# Mutating a minibinder against the UPF0178 protein B5E75_13280

The surface covered by this 71-residue minibinder was a mostly helical patch of the UPF0178 protein B5E75_13280 from Bacillota, where leucines and aromatic side chains lay among several aspartates. The structures and binding effects below all came from a prediction model, so they are presumably sensible estimates, but none was measured.

Target sequence: MRILVDGDATPYKDEIYSLTKTYHIEMHVYVDYAHILKDVPYQVIECDIGHDSVDLFLLSHLQKQDILITQDYGLAALALGKGAYILHISGMEITSQNIDELLLRRYIGAHQRKSGKHIKGPSKQTQEDKQYFLAQLENLLKKLNR

Starting binder: MLEVLEVDPKRLSFAVRRGRVTLRVTRLSKDRVRFETEVDGKREEYEAPLTKDSLFDAMVRFVMLSREAEQ

Predicted starting complex, target first:
């Protein structure tokens, strides 16, 4: 069992690494070449062309029962089809039961944001968001660490 | 439900199926992708920029088609 991280937009990498050490799990972070991470203790997989090549490249290496951390619902849907477990950066697990609604809601939300509607900022909730995410990740790891 | 039918790591090519609907995604170049949809043997295809937006839009369309096909 491995944790794959969609690295361009995923926060908390150091905290995720600490959990992977506790559970003896490999951690692979996928990034495009423009965001090279240096001097980090986890494995960084650098893709050589374009940030959206990262998604297809990650998918080509994804295996059944891997854990994917991402905020990209399109990538999440394909990863579900490969039998992966998906945790959104909010701490919500993405499953076959909720993916359709998440895709459709995101589609509607994208049209609303393009119309200039204000997006709620994460400022005062960032520390609580981190703690919630890490708790949900650990719960998932306990459930799957069999 | 949603099933990955094939993955080609060298071509970065994927196919997914749900019910009577199949979506095939094929990387054409570093910045271009082809989407192929098949419903009951009828195929449609188009090219798009290889971006998160185009992959997302393709999955939304796939979900909508697969839900309609269940009727």
């Amino acid at each position: 069992m491995r944790i794959l991280v969609d690295g361009d937009a995923t926060p908390y990498k150091d905290e995720i690494y600490s959990l992977t050490k506790t559970y003896h799990i490999e951690m692979h972070v996928y990034v495009d070449y423009a965001h090279i991470l240096k001097d980090v203790p986890y494995q960084v997989i650098e893709c050589d062309i374009g940030h959206d090549s990262v998604d297809l490249f990650l998918l080509s290496h994804l295996q059944k029962q891997d854990i994917l951390i991402t905020q990209d619902y399109g990538l999440a849907a394909l990863a579900l089809g490969k039998g992966a477990y998906i945790l959104h950066i909010s701490g919500m697990e993405i499953t076959s039961q909720n993916i359709d609604e998440l895709l459709l809601r995101r589609y509607i939300g994208a049209h609303q944001r393009k119309s200039g509607k204000h997006i709620k900022g994460p400022s005062k909730q960032t520390q609580e968001d981190k703690q919630y995410f890490l708790a949900q990740l650990e719960n998932l790891l306990k459930k799957l660490n069999r | 439900m949603l099933e990955v039918l094939e993955v080609d790591p060298k071509r970065l090519s994927f196919a997914v199926r749900r019910g009577r609907v199949t979506l095939r995604v094929t990387r054409l170049s570093k910045d271009r992708v082809r989407f192929e949809t098949e419903v009951d043997g009828k195929r449609e295809e188009y090219e798009a920029p290889l971006t998160k937006d185009s992959l997302f839009d393709a999955m939304v369309r796939f979900v909508m088609l697969s839900r309609e096909a269940e009727q």

Initially, the binder's first two strands met target Leu56, Phe57, Gly81 and their neighbours, while its helix lay against target Leu103 and Tyr107. Each mutant was made from the template, meaning the best design up to that point, and every mutation was in the binder.

## 1. Leu12Phe

Leu12Phe appeared beneficial to predicted binding. On the second strand, leucine had touched target Leu56 and Phe57. Phenylalanine kept Leu56 and exchanged Phe57 for Asp52 and Ser53, perhaps because a broad ring covered that end of the target helix better. Binder Val7 also gained contacts with target Leu59 and Ser60, although binder Val4 lost its backbone hydrogen bond to target Gly81. This mutant became the template.

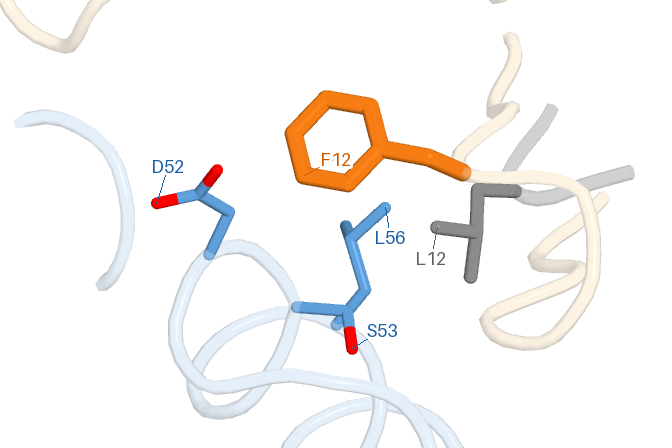
Leu12Phe beside target Asp52, Ser53 and Leu56, with the old side chain in gray overlaid on the new pose, the new one in orange and target residues in blue. Here and below, any dashes link polar atoms that lie close in one sampled model; the discussion ignores those that don't recur across predictions.

## 2. Phe12Leu and Arg67Val

What Phe12Leu and Arg67Val did, basically, was reduce predicted binding. The restored leucine rested only on target Ile49, and valine in the binder's helix gave up arginine's salt bridge to target Asp100. Given the first mutant, losing the ring probably contributed, but the two effects were not separated here.

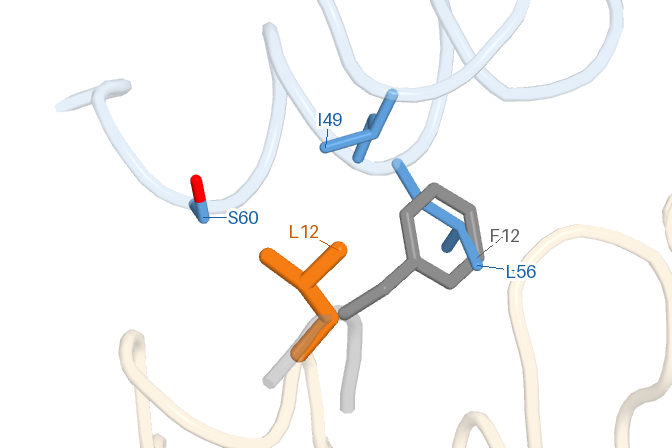
Phe12Leu with target Ile49, Leu56 and Ser60, the old binder overlaid on the new pose.

## 3. Arg18Met

In the Arg18Met mutant, the modelled association with the target was far weaker than in the template. This second-strand arginine had formed a salt bridge with target Asp100. Methionine still touched the aspartate but could not pair with its charge. The binder shifted, and its Val7 lost target Leu59 and Ser60, suggesting that the charge pair had helped hold the pose.

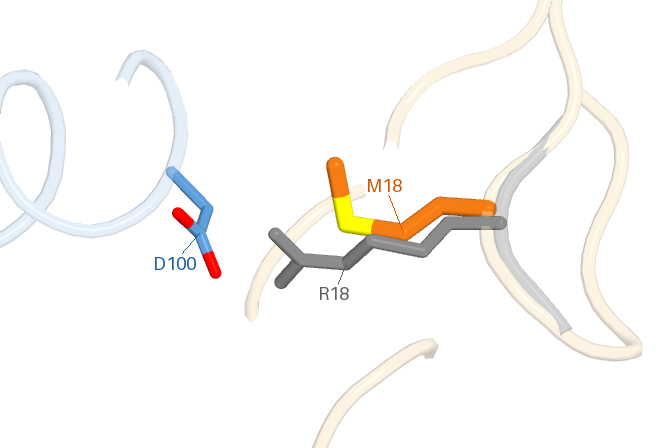
Arg18Met beside target Asp100, the old binder overlaid on the new pose.

## 4. Lys10Arg

According to the structural model, Lys10Arg increased binding to the target. Lysine in this loop had only grazed target Ile49, whereas arginine settled against it. No new salt bridge appeared, so the benefit plausibly came from the larger packing surface of arginine's flat guanidinium group. The mutation was carried forward.

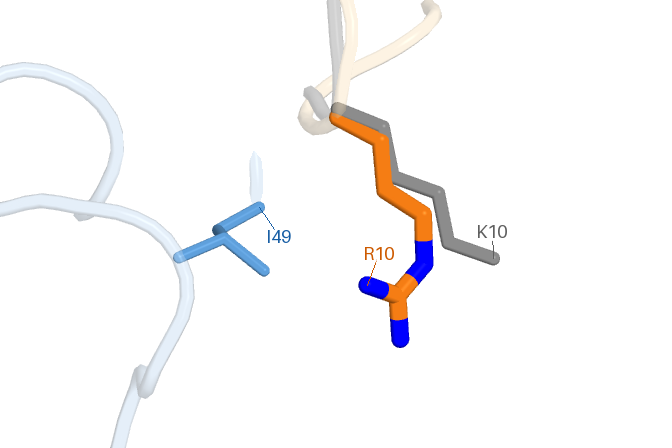
Lys10Arg beside target Ile49.

## 5. Phe14Met

The model suggested that Phe14Met left affinity lower than before. The second-strand phenylalanine had spanned target Leu56 and Leu78. Methionine kept Leu78 but traded Leu56 for Lys82, and the pose moved. A rigid ring may have bridged the two leucines better than a flexible chain could.

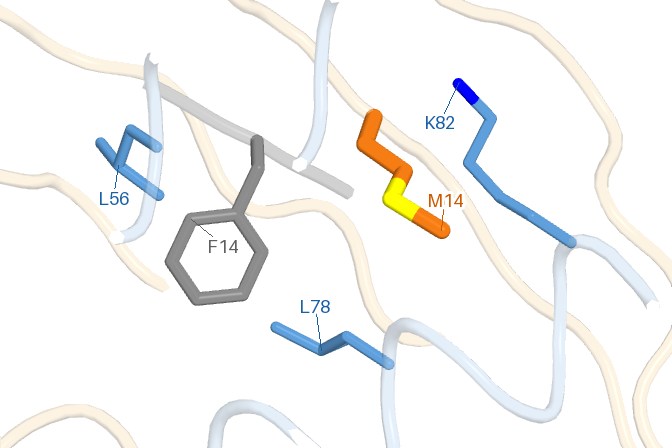
Phe14Met among target Leu56, Leu78 and Lys82.

## 6. Asp53Glu and Met59Leu

For Asp53Glu with Met59Leu, predicted binding was higher. Both sat in the binder's helix. Aspartate had lacked a stable partner, while glutamate, one methylene longer, reached target Lys114 to form a salt bridge. At binder position 59, contact moved from target Leu78 to Gly74, whose lack of a side chain may have left room for a branched leucine. Neither mutation was tested alone, and both entered the template.

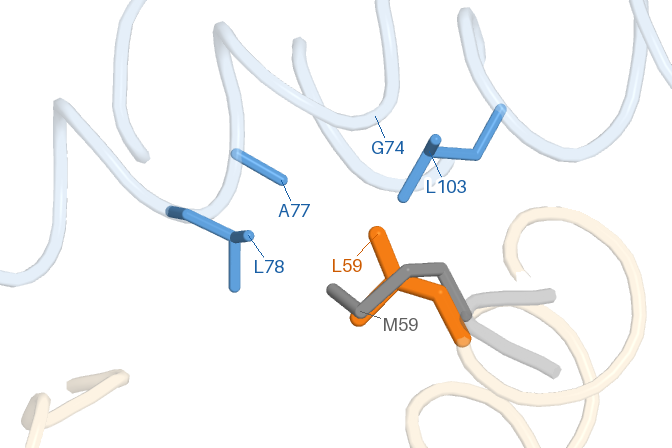
Met59Leu among target Gly74, Ala77, Leu78 and Leu103.

## 7. Pro9Leu and Arg10Gln

Pro9Leu with Arg10Gln appeared severely detrimental to predicted binding. The loop proline had nestled against target Ile49, Leu56, Phe57 and Ser60, with a backbone hydrogen bond to target Ser53. Leucine retained only Phe57 and Ser60, and glutamine lost arginine's hold on Ile49. Binder Lys52 also lost its salt bridge to target Asp72. The loop may have needed proline's rigidity, though either mutation could have contributed.

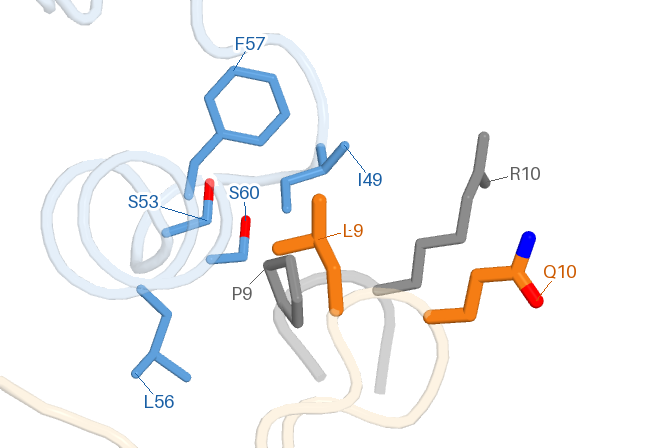
Pro9Leu and Arg10Gln with target Ile49, Ser53, Leu56, Phe57 and Ser60.

## 8. Pro9Asn and Glu53Trp

The net effect of Pro9Asn and Glu53Trp was to reduce modelled binding. Asparagine kept much of proline's packing but, like leucine, lost target Ile49 and the hydrogen bond to target Ser53. Tryptophan replaced the salt bridge to target Lys114 with contacts on target Tyr107, Ala110 and His111. That added surface apparently did not cover the combined losses.

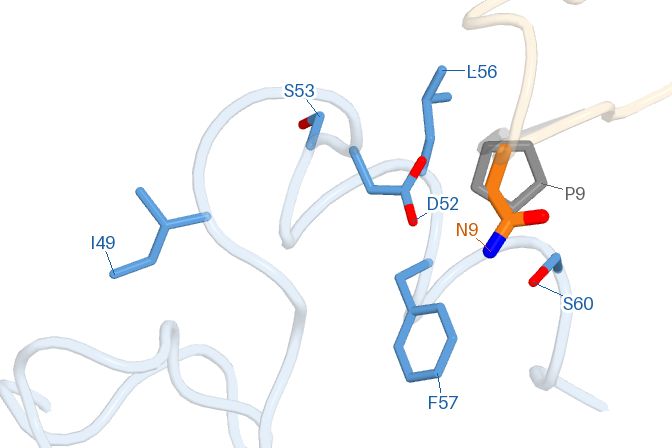
Pro9Asn with target Ile49, Asp52, Ser53, Leu56, Phe57 and Ser60.

## 9. Leu50His

In the Leu50His mutant, computed binding was about as strong as in the template. This loop leucine had no lasting target contact, and histidine merely brushed target Asp52, so there was probably little at stake. Binder Arg27 lost its salt bridge to that aspartate without an evident net cost. The template kept leucine.

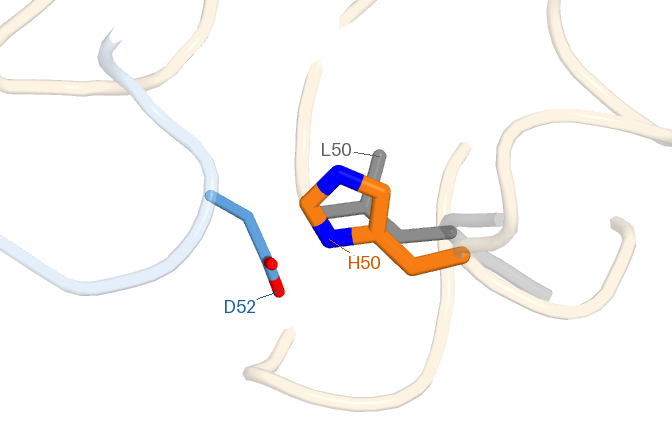
Leu50His near target Asp52.

## 10. Phe56Trp

According to the model, Phe56Trp decreased binding. From the binder's helix, phenylalanine had lain against target Leu103, Arg106 and Tyr107. Tryptophan kept the first two but touched target Tyr73 in place of Tyr107, suggesting that the larger ring fitted this site less well.

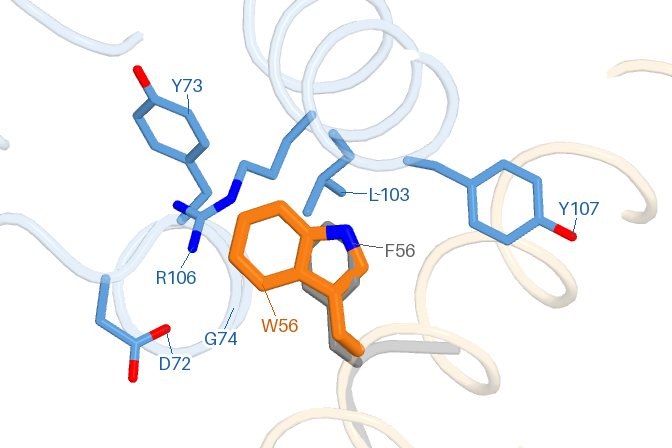
Phe56Trp among target residues including Tyr73, Leu103, Arg106 and Tyr107.

## 11. Ser13Trp and Val63Tyr

The model suggested that Ser13Trp with Val63Tyr left affinity far lower than before. On the second strand, serine had skimmed target Leu56, and tryptophan found no consistent partner. In the helix, tyrosine added target Ala77 and Leu103 to valine's contact with target Asp100. Meanwhile, binder Pro9 and Phe12 both lost their interactions with target Ser53. Either bulky residue might have disturbed how the binder sat.

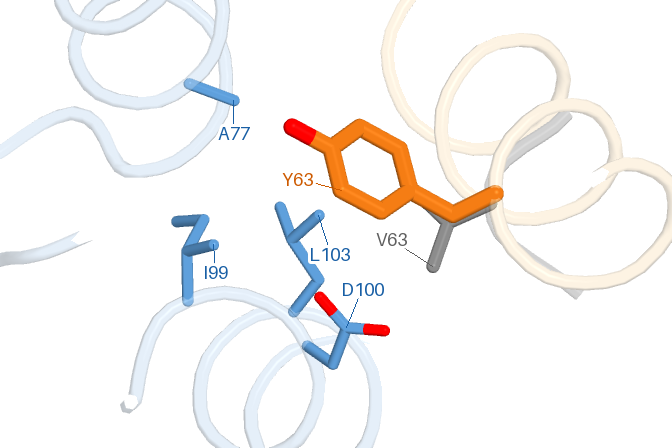
Val63Tyr among target Ala77, Ile99, Asp100 and Leu103.

## 12. Leu2Gln

For Leu2Gln, predicted binding was much lower. Leucine near the binder's N-terminus had made only glancing contact with target Ala77 and Gly81, and glutamine made none that lasted. These local contacts did not explain so large a drop. The effect may have been indirect, since binder Pro9 lost target Ile49 and its hydrogen bond to target Ser53.

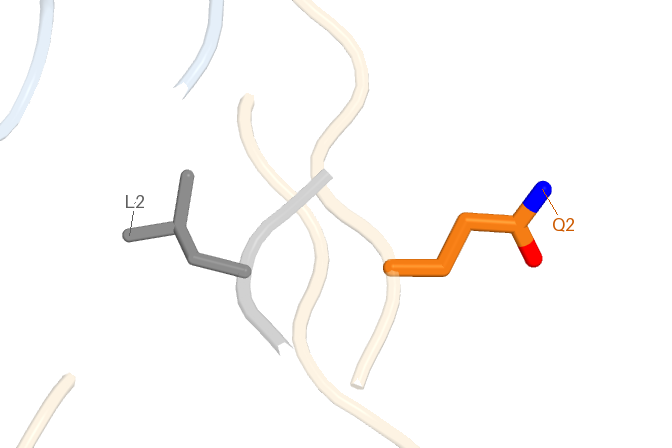
Leu2Gln with the old binder overlaid on the new pose and no target residue near enough to draw.

## 13. Phe12His and Arg67Ser

Phe12His with Arg67Ser appeared highly detrimental to modelled binding. Histidine kept target Leu56 and hydrogen-bonded to target Ser53, but lost the packing on target Asp52. Serine reduced the salt bridge with target Asp100 to a hydrogen bond. The new polar contacts seemed poor substitutes, though the cost could not be assigned to one mutation.

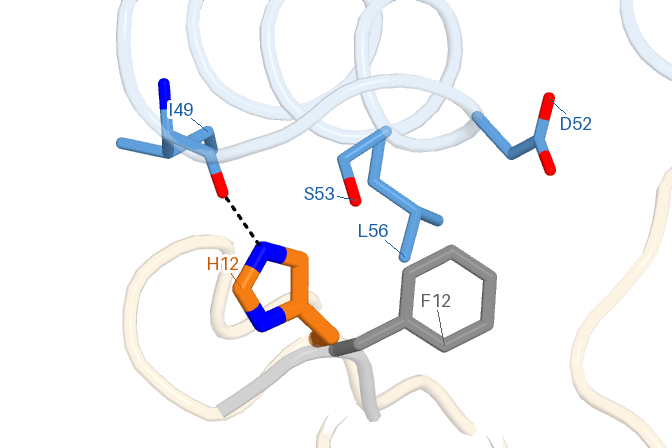
Phe12His among target Ile49, Asp52, Ser53 and Leu56.

## 14. Arg67Ile

What Arg67Ile did, basically, was leave predicted binding as it was. Isoleucine hardly reached target Asp100, so the salt bridge disappeared, as did binder Val63's contact there. This bridge seemed dispensable, perhaps because binder Arg18 already paired with the same aspartate. The template was unchanged.

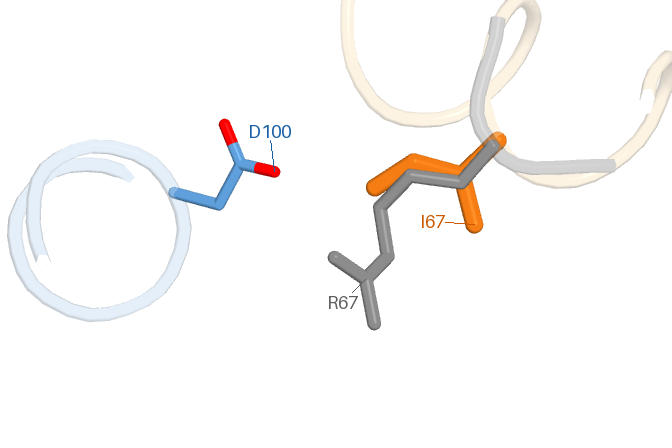
Arg67Ile near target Asp100.

## 15. Arg67Leu

In the Arg67Leu mutant, expected binding was about as strong as in the template. Leucine likewise traded the salt bridge for a marginal contact with target Asp100 and was not adopted. These two single mutants pointed to binder position 12 as the likelier source of the losses in mutants 2 and 13.

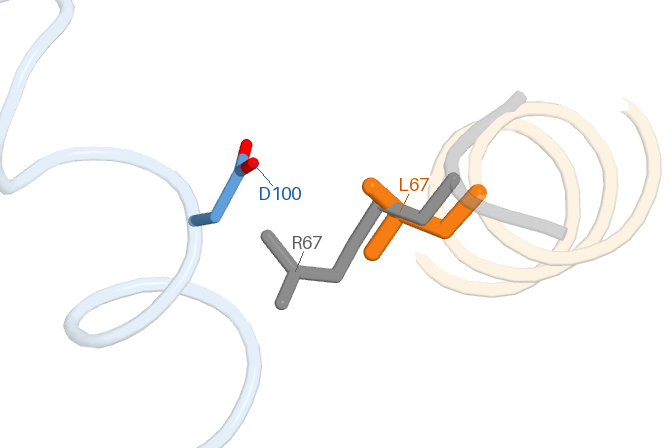
Arg67Leu near target Asp100.

## 16. Phe56Ile

According to the structural model, Phe56Ile decreased binding. Where phenylalanine had pressed against target Leu103, Arg106 and Tyr107, isoleucine only grazed target Gly74, Leu103 and Arg106. Both smaller and larger replacements had now lost Tyr107, which suggested a site matched to phenylalanine's size and shape.

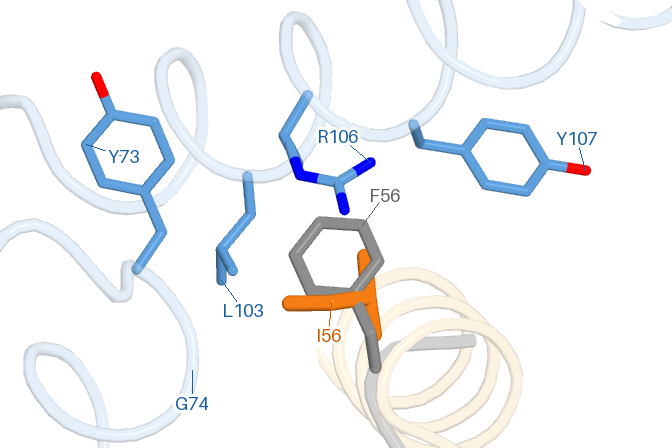
Phe56Ile among target Tyr73, Gly74, Leu103, Arg106 and Tyr107.

## The final design and the target's preferences

The best design was mutant 6, which carried Lys10Arg, Leu12Phe, Asp53Glu and Met59Leu. It was predicted to bind far better than the starting binder, with a confidently modelled interface.

Final binder: MLEVLEVDPRRFSFAVRRGRVTLRVTRLSKDRVRFETEVDGKREEYEAPLTKESLFDALVRFVMLSREAEQ

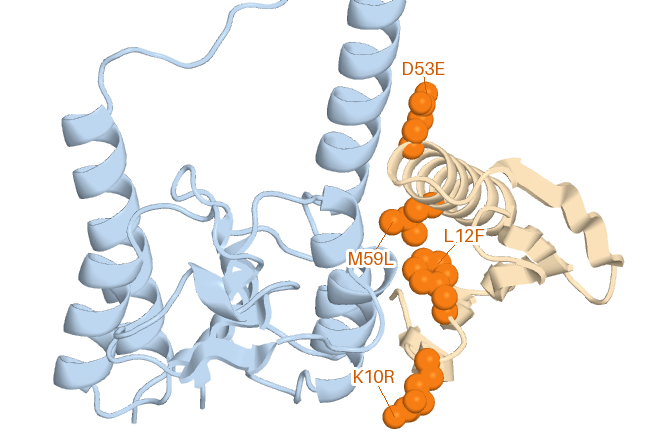
The final complex, with the target in pale blue, the binder in pale orange and the mutated side chains as orange spheres.

Around target Ile49, Ser53 and Leu56, the predictions favored a binder loop with proline at 9 and arginine at 10, followed by phenylalanines at 12 and 14. In the binder's helix they favored phenylalanine at 56, against target Leu103 and Tyr107, and the jointly tested pair of glutamate at 53 and leucine at 59. Target Asp100 appeared to need binder Arg18, whereas binder position 67 tolerated isoleucine or leucine. Binder Leu2 was also worth keeping despite its sparse contacts.

The predictions argued against resizing the ring at binder position 56, replacing those at 12 and 14, removing the charge at 18, or adding bulk at 13 and 63 together. Every mutant that lost the hydrogen bond from binder position 9 to target Ser53 fared worse, which made it a useful contact to check even after a distant mutation.